Side-chain changes in a nanobody against WhiB

The target was the bacterial transcriptional regulator WhiB, or possibly one domain of it, with this sequence: MENWRDHAMCRDEDPDLFFPIGNTGPALVQTEQAKAICHRCPVQTRCLEWAMDTGQAIGVWGGTSEAERRSLQRRRARAGRTPG

The starting nanobody (VHH) had this sequence: QVQLVESGGALVQPGGSLRLSCAASGFTISIAPMRWYRQAPGKEREWVAAIRARNGSTTYEDSVKGRFTISRDDARNTVYLQMNSLKPEDTAVYYCAALGLIAHFLYLDGGNAAHWGQGTQVTVSS

Modelled complex:
Amino acid sequence: MENWRDHAMCRDEDPDLFFPIGNTGPALVQTEQAKAICHRCPVQTRCLEWAMDTGQAIGVWGGTSEAERRSLQRRRARAGRTPG
Amino acid sequence: QVQLVESGGALVQPGGSLRLSCAASGFTISIAPMRWYRQAPGKEREWVAAIRARNGSTTYEDSVKGRFTISRDDARNTVYLQMNSLKPEDTAVYYCAALGLIAHFLYLDGGNAAHWGQGTQVTVSS
């Protein structure tokens, strides 16, 4: 059985790139650099789903920042009230 | 199984020194960003120092620059924090953290990318 992580574009990158420290200008630039790699990643969607499902609090995952995932979690919670 | 165990915390006088250790098992520390954080009573946990996975370069929070040194011993799979010129403001529980991409760790199904030790108490008081 193939592990989806075997296809991740970040495998060959510096792992520190995906863990910016702080919310200042250099950290924002680093975040955008990490996102660019995720946007080329063939498993981006699965990575984001994993990060959302496991509640990853820090780091760039599936092309999303920490703040973006908090916003996505809030939208998921509201949408979970659908009939059915 | 990833495990981090901090040690070396103690009660010391102002101006004193301590060396904290973070022994890692279940992974090779050179593949992960390794960091020290601390949490003082009534405060949020804050970043203190970092050592990068690839080139081993180090960065520090401004208030500890020149006093604290993060290092790692790959043969012992251990990260250290040498703390000199300690001040009462350094009083906190110190935590070691390993951060990793999903591709670099075994935690693919429901695991947490940030792994924390249990912490070690440093108290700087006369």
């Amino acid at each position: 059985m193939e592990n989806w992580r075997d296809h991740a574009m970040c495998r060959d990158e510096d792992p520190d790139l995906f863990f910016p420290i702080g919310n200042t200008g250099p950290a924002l630039v680093q975040t955008e650099q990490a996102k660019a790699i995720c946007h080329r990643c063939p498993v981006q969607t699965r990575c984001l789903e994993w990060a959302m499902d496991t509640g990853q609090a820090i780091g760039v995952w599936g092309g999303t920042s920490e703040a973006e995932r908090r916003s996505l979690q809030r939208r998921r919670a509201r949408a979970g009230r659908t009939p059915g | 199984q990833v495990q981090l165990v901090e040690s070396g915390g103690a009660l010391v006088q102002p101006g004193g020194s301590l060396r904290l250790s973070c022994a890692a098992s279940g992974f090779t520390i050179s593949i992960a960003p390794m960091r020290w954080y601390r949490q003082a009573p009534g405060k949020e946990r804050e970043w203190v120092a970092a050592i990068r996975a690839r080139n081993g370069s180090t960065t520090y929070e401004d208030s500890v620059k020149g006093r604290f040194t993060i290092s790692r011993d790959d043969a012992r799979n251990t990260v250290y924090l040498q703390m000199n010129s300690l001040k009462p403001e350094d009083t906190a529980v110190y935590y070691c953290a390993a951060l990793g991409l999903i591709a670099h760790f075994l935690y693919l199904d429901g695991g947490n990318a940030a792994h924390w030790g249990q912490g070690t108490q440093v108290t700087v008081s006369s």

The site on WhiB combined an acidic stretch, running from Asp12 through Pro15 to Asp16, with hydrophobic residues including Trp4, Phe18, Phe19, Ile21, Trp50, Ile58 and Trp61. The nanobody's CDR1 and CDR2 loops faced the acidic stretch, while CDR3 covered most of the hydrophobic surface.

Numbering is sequential along each chain and follows no antibody scheme. All mutations were in the nanobody, and each variant was built from and compared with the best design so far, called the reference. The structures and binding effects were all computed, and only experiments could confirm them.

The predicted binding change for P33E, L101A and L108F was a large decrease. Nanobody Pro33 had rested against target Pro15 and Asp16, and nanobody Leu101 against target Pro15 and Phe18, while position 108 had no steady partner. The variant could not be placed reliably, but a carboxylate beside an aspartate and a shortened hydrophobic side chain were both plausible liabilities.

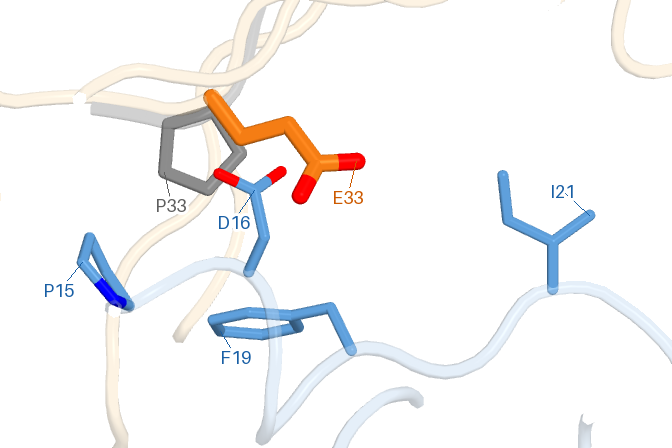
P33E is overlaid on the earlier pose near target Pro15 and Asp16, with the old side chain gray, the new one orange and target residues blue. Dashes in these pictures mark polar contacts in a single prediction; the description keeps to bonds found in a majority of the models.

With R35F and R54K in place, predicted binding fell sharply. Nanobody Arg35 and Arg54 had hydrogen-bonded to the target backbone at Phe19 and Glu13, respectively. No dependable complex emerged, though phenylalanine cannot make such a bond and lysine lacks arginine's broad array of donors.

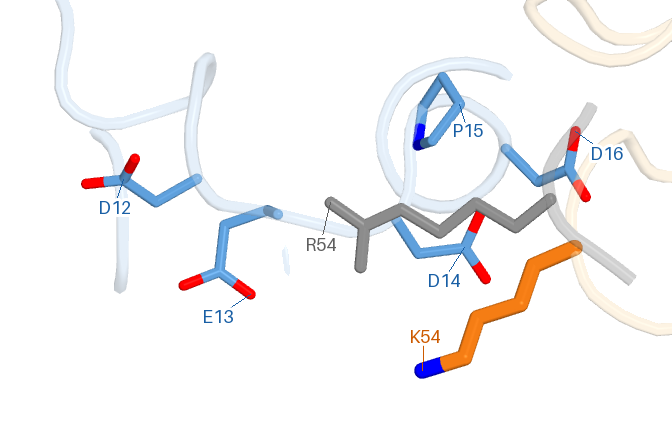
R54K is shown beside target residues Asp12 to Asp16.

The A53T and L99F variant showed better predicted binding and became the reference. In CDR2, Thr53 kept alanine's contacts with target Pro15 and Asp16 and added a hydrogen bond to the latter. In CDR3, Phe99 offered a larger surface to the same target residues, Phe19 and Ile58, and Ala103 gained a backbone hydrogen bond to target Arg11. Either mutation could have been responsible.

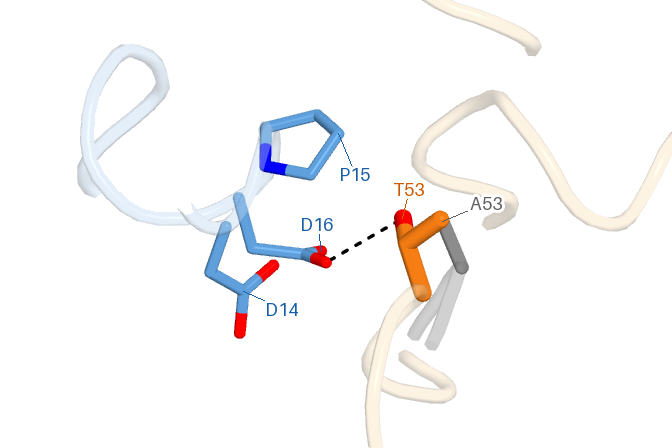
A53T is shown with target Asp14, Pro15 and Asp16.

The computed binding change for I31D was negligible, and the reference was kept. Both side chains only grazed target Pro15, suggesting that this CDR1 position was too peripheral for the charge to matter.

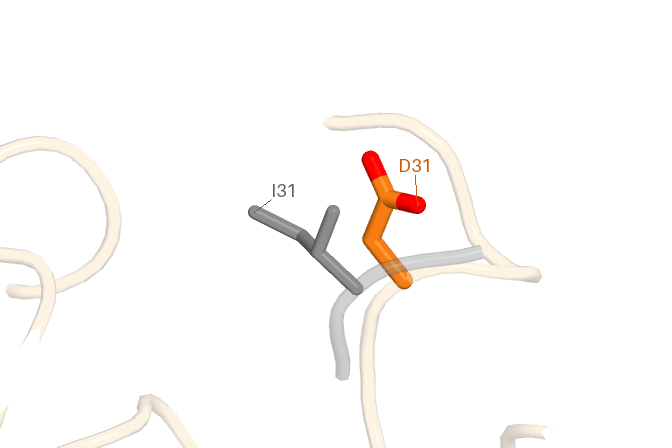
I31D is shown with no target residue near enough to draw.

With P33Y in place, modelled binding fell steeply. Proline had fitted against target Pro15 and Asp16, whereas the tyrosine variant found no convincing placement. The bulky ring may not have fitted, or CDR1 may have needed proline's rigidity.

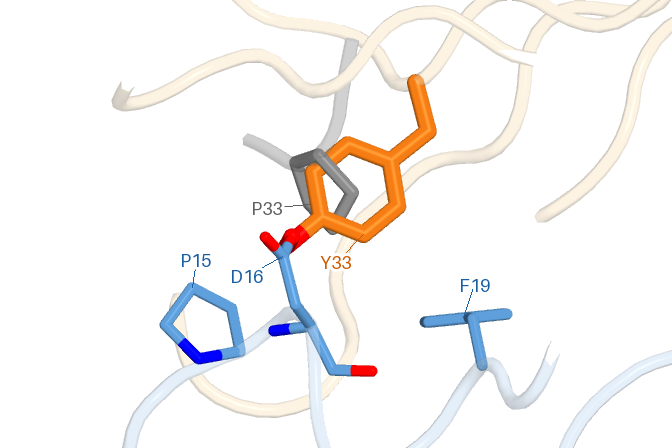
P33Y is shown near target Pro15, Asp16 and Phe19.

The L101F and A113V variant showed poorer predicted binding. Nanobody Leu101 had contacted target Cys10, Pro15, Phe18 and Phe19, and phenylalanine lost the last of these. Nanobody Val113 kept alanine's contacts and added packing against target Gln56. A flat ring may have suited position 101 less well, although neither mutation was tested alone.

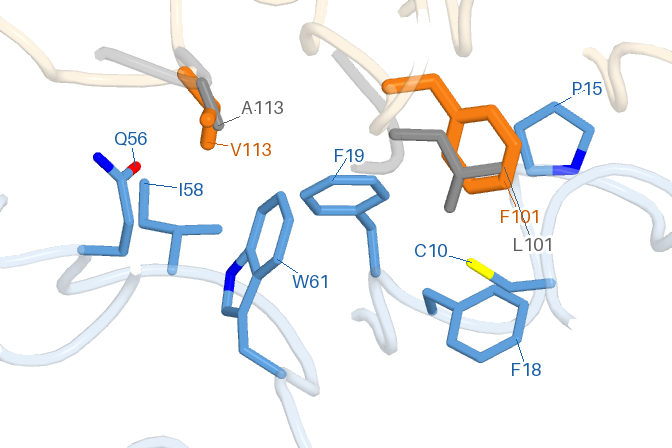
L101F and A113V are shown with target Cys10, Phe18, Phe19, Gln56 and Trp61.

For I31Y, T53R and A103E, the predicted change was a large loss of binding. Nanobody Tyr31 found no steady partner, Arg53 lost a hydrogen bond to target Asp16, and Glu103 lost contact with target Arg11 despite their opposite charges. Nanobody Leu101 also left target Cys10 and Phe18, suggesting a wider disturbance.

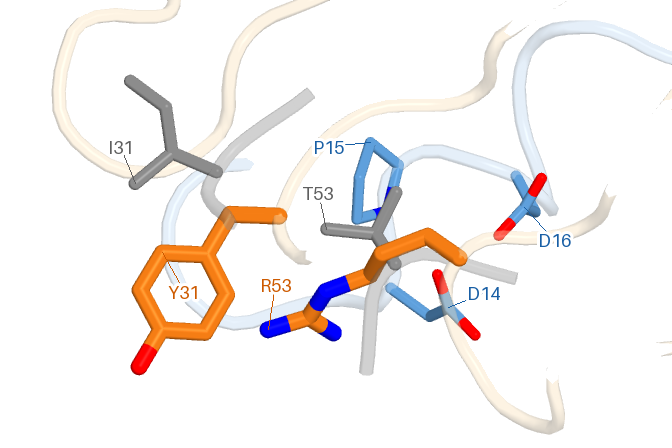
T53R and I31Y are shown with target Asp14, Pro15 and Asp16.

With P33T, L101W and F105E in place, computed binding fell. Nanobody Thr33 lost target Pro15, which was the only one of leucine's four partners that Trp101 retained. Glutamate at position 105 gave up phenylalanine's contact with target Arg5. Tryptophan was perhaps too large for the space leucine had filled.

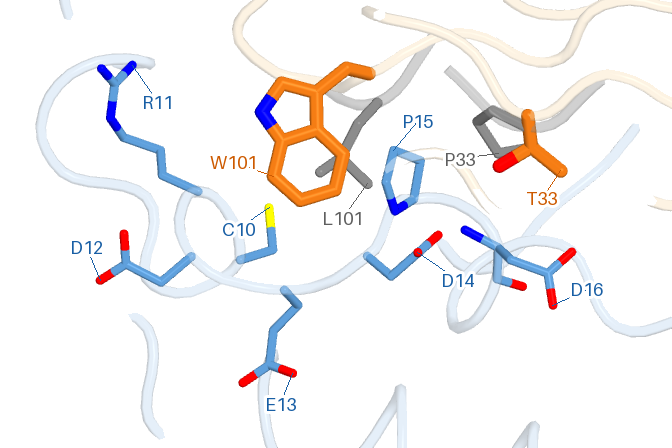
L101W and P33T are shown along target residues Cys10 to Asp16.

The R52N variant showed better predicted binding and became the reference. In CDR2, Arg52 had formed a salt bridge with target Asp14 and leaned on Asp16, whereas asparagine simply hydrogen-bonded to Asp14. Nanobody Ala103 also lost its bond to target Arg11. These contacts did not explain the gain, though a short polar side chain may have been easier to accommodate.

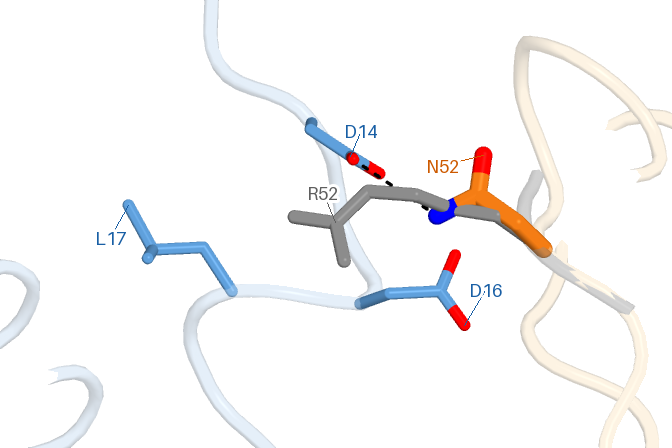
R52N is shown with target Asp14, Asp16 and Leu17.

The modelled binding change for T53S, F99V and I102G was a large decrease. Nanobody Ile102 had contacted target Trp4, Arg5, Cys47, Trp50 and Trp61, a surface that glycine hardly reached. Nanobody Ser53 lost its bonds to target Asp16, although Val99 kept phenylalanine's partners. The whole nanobody shifted and position 101 lost its packing, possibly because the smaller side chains no longer held the loops in place.

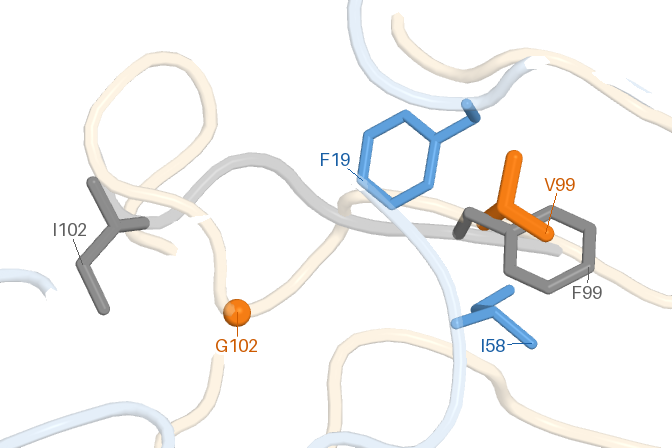
I102G and F99V are shown with target Phe19 and Ile58, with the old nanobody overlaid on the new pose.

With I102A, F105G and L108A in place, predicted binding rose, and all three were carried forward. Nanobody Ala102 still touched target Trp4 and Trp61 and gained a backbone hydrogen bond to Arg5. Positions 105 and 108 largely withdrew from target Arg5 and Trp50, but nanobody Ala103 reached target Cys10 and regained its bond to Arg11. Less bulk may have let the CDR3 backbone settle closer.

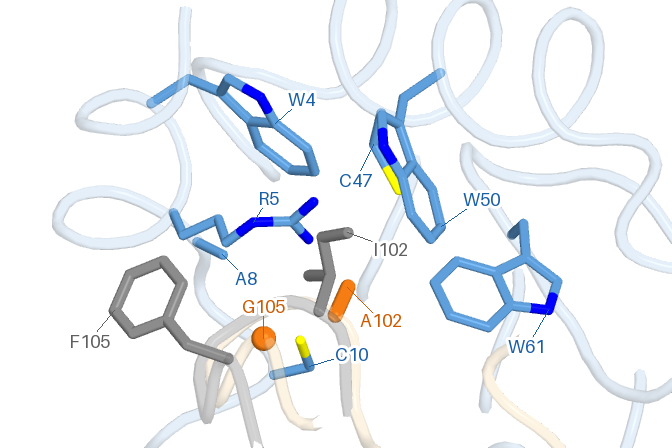
I102A and F105G are shown with target Trp4, Arg5, Trp50 and Trp61.

The L101I, Y107F and A114S variant showed better computed binding and became the reference. Nanobody Ile101 added target Phe19 to its contacts with Cys10, Pro15 and Phe18. Position 107 released target Arg5, Trp50 and Trp61, while nanobody Ala108 picked up Trp50 and Ser114 stayed marginal. Isoleucine's branching may have fitted better, but its contribution was not isolated.

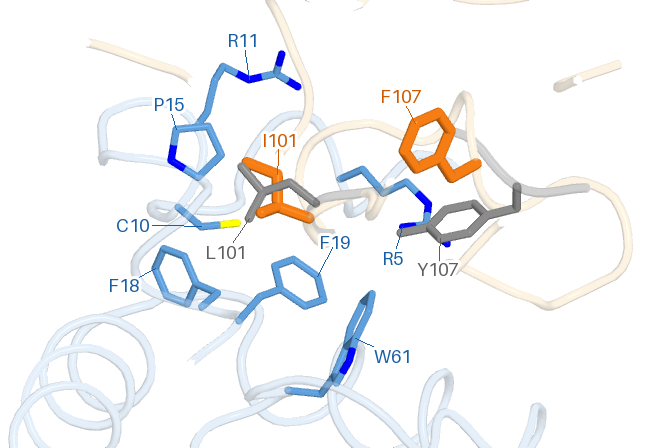
L101I and Y107F are shown with target Arg5, Cys10, Pro15, Phe18, Phe19 and Trp61.

For A50I, N52Y and S114Y, the predicted change was a steep drop in binding. Nanobody Ile50 and Tyr114 gained packing against target Ile21 and Ile58, respectively, while Tyr52 traded the hydrogen bond to target Asp14 for contact with Asp16. Nanobody Ala108 lost target Trp50. The added bulk apparently cost more than the new packing returned.

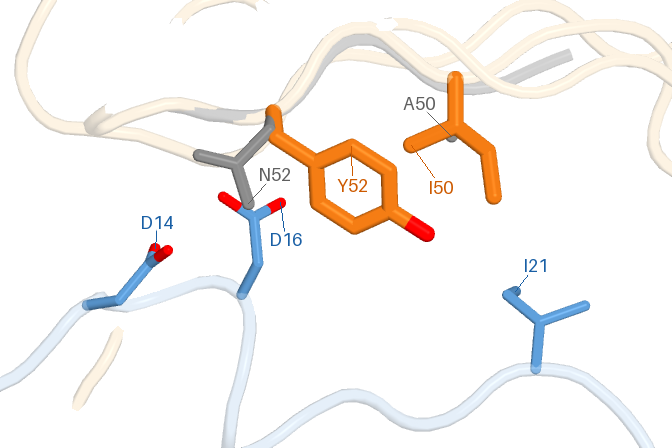
N52Y and A50I are shown with target Asp14, Asp16 and Ile21.

With P33L, R54H and G111I in place, modelled binding fell sharply. Nanobody Leu33 and Ile111 reached target Phe19 and Thr54, respectively, but histidine lost arginine's hydrogen bonds to the target backbone at Asp12 and Glu13. Nanobody Thr53 also let go of target Pro15 and Asp16, suggesting that CDR2 had been unseated.

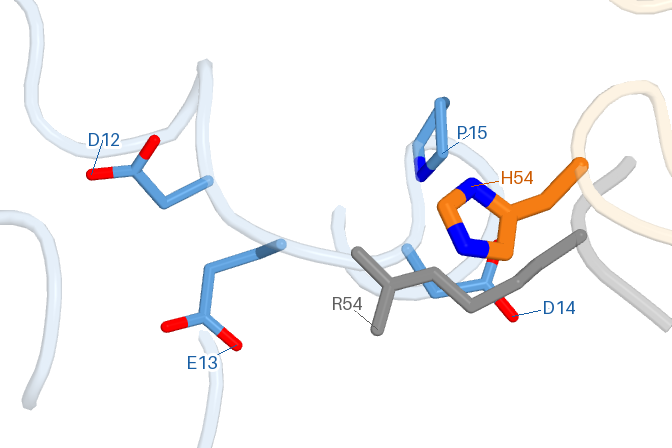
R54H is shown beside target residues Asp12 to Pro15.

The T53P variant showed essentially unchanged predicted binding and was not kept. Proline stayed against target Pro15 but, lacking an amide hydrogen and a hydroxyl, lost both bonds to Asp16. A new hydrogen bond from nanobody Asn52 to that aspartate may have compensated.

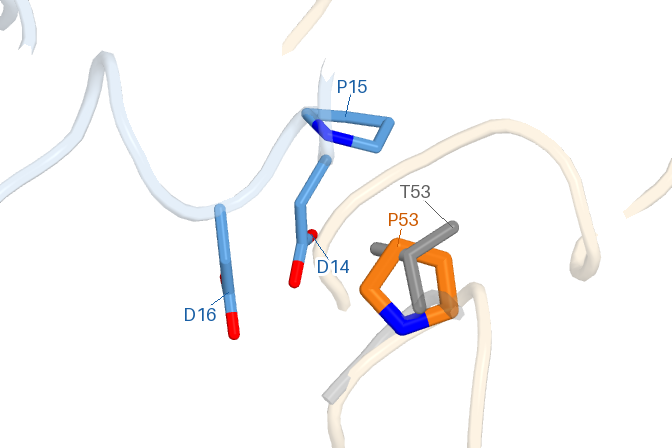
T53P is shown with target Asp14, Pro15 and Asp16.

The computed binding change for R35F and G100Y was a large decrease. In the reference, nanobody Arg35 formed a salt bridge with target Asp16, bonded to the Phe19 backbone and lay against Phe19 and Ile21. Nanobody Gly100 only brushed target Phe19 and Trp61. The variant had no trustworthy placement, so lost polar bonds and crowding both remained possible causes.

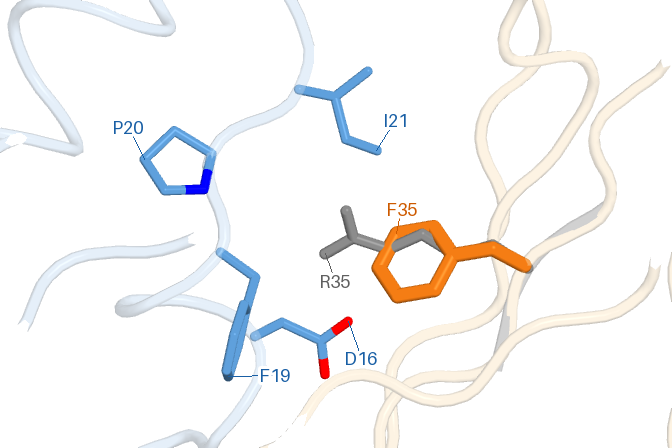
R35F is overlaid on the earlier pose near target Asp16, Phe19, Pro20 and Ile21.

With R35W and S114L in place, predicted binding dropped steeply. Again no reliable complex emerged. Nanobody Ser114 had only skimmed target Gln56 and Ile58, so the likelier cause was the loss of arginine, whose charge and bonding geometry an aromatic ring could not reproduce.

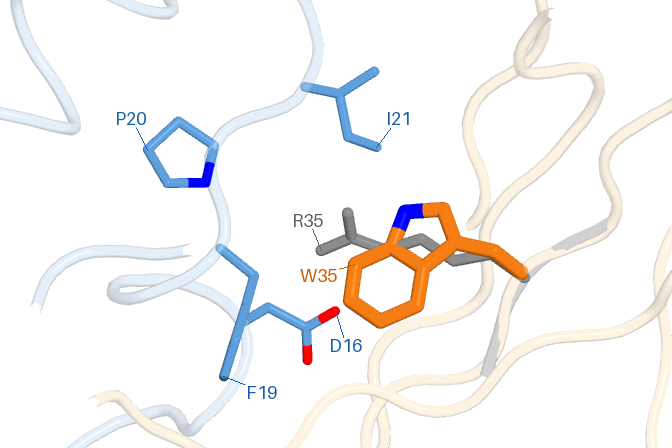
R35W is overlaid on the earlier pose near target Asp16, Phe19, Pro20 and Ile21.

The N52R, R54S and A102G variant showed much poorer predicted binding. Nanobody Arg52 restored the salt bridge to target Asp14, and Ser54 bonded to that aspartate instead of the Asp12 and Glu13 backbone. Nanobody Gly102 lost target Trp4 and Arg5 and scarcely met Trp61. Losses in both CDR2 and CDR3 probably contributed.

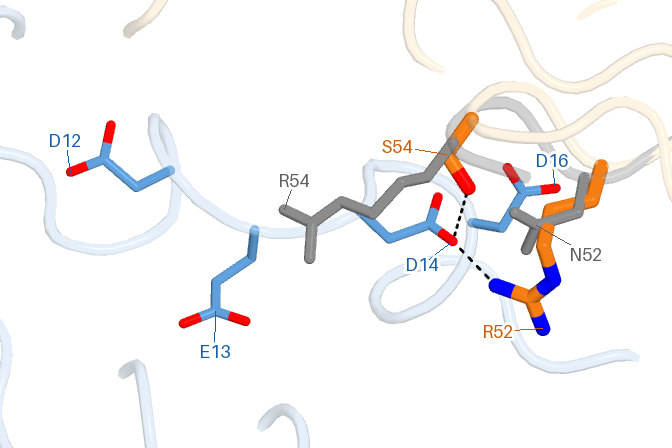
R54S and N52R are shown with target Asp12, Glu13, Asp14 and Asp16.

The best design carried R52N, A53T, L99F, L101I, I102A, F105G, Y107F, L108A and A114S. Its interface was modelled with confidence, and its predicted binding was far better than that of the starting nanobody.

Its sequence was: QVQLVESGGALVQPGGSLRLSCAASGFTISIAPMRWYRQAPGKEREWVAAINTRNGSTTYEDSVKGRFTISRDDARNTVYLQMNSLKPEDTAVYYCAAFGIAAHGLFADGGNASHWGQGTQVTVSS

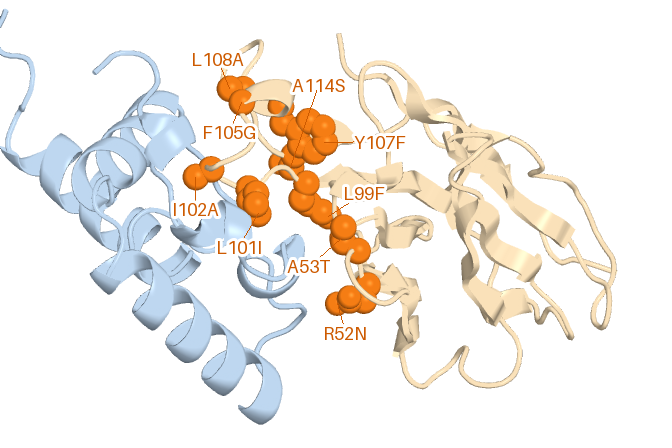
The final complex is shown with WhiB pale blue, the nanobody pale orange and the mutated side chains as orange spheres.

Along WhiB's acidic stretch, the predictions favored nanobody Pro33 for compact packing, Arg35 for pairing with target Asp16 and bonding to the Phe19 backbone, and Arg54 for reaching the target backbone at Asp12 and Glu13. Every variant that replaced one of these fared worse, although only the proline was changed alone. Positive charge was not always preferred, since asparagine beat arginine at nanobody position 52, while threonine or proline served at 53.

On the hydrophobic surface, the predictions favored a CDR3 combining Phe99, a branched aliphatic residue at 101 and alanines at 102, 103 and 108, with backbone bonds from Gly111 and Ala113 to target Gln56. Mostly on the evidence of combined mutations, they argued against aromatic rings at nanobody positions 33, 35, 52 and 101, glycine at 102, and glutamate at 33 or 103.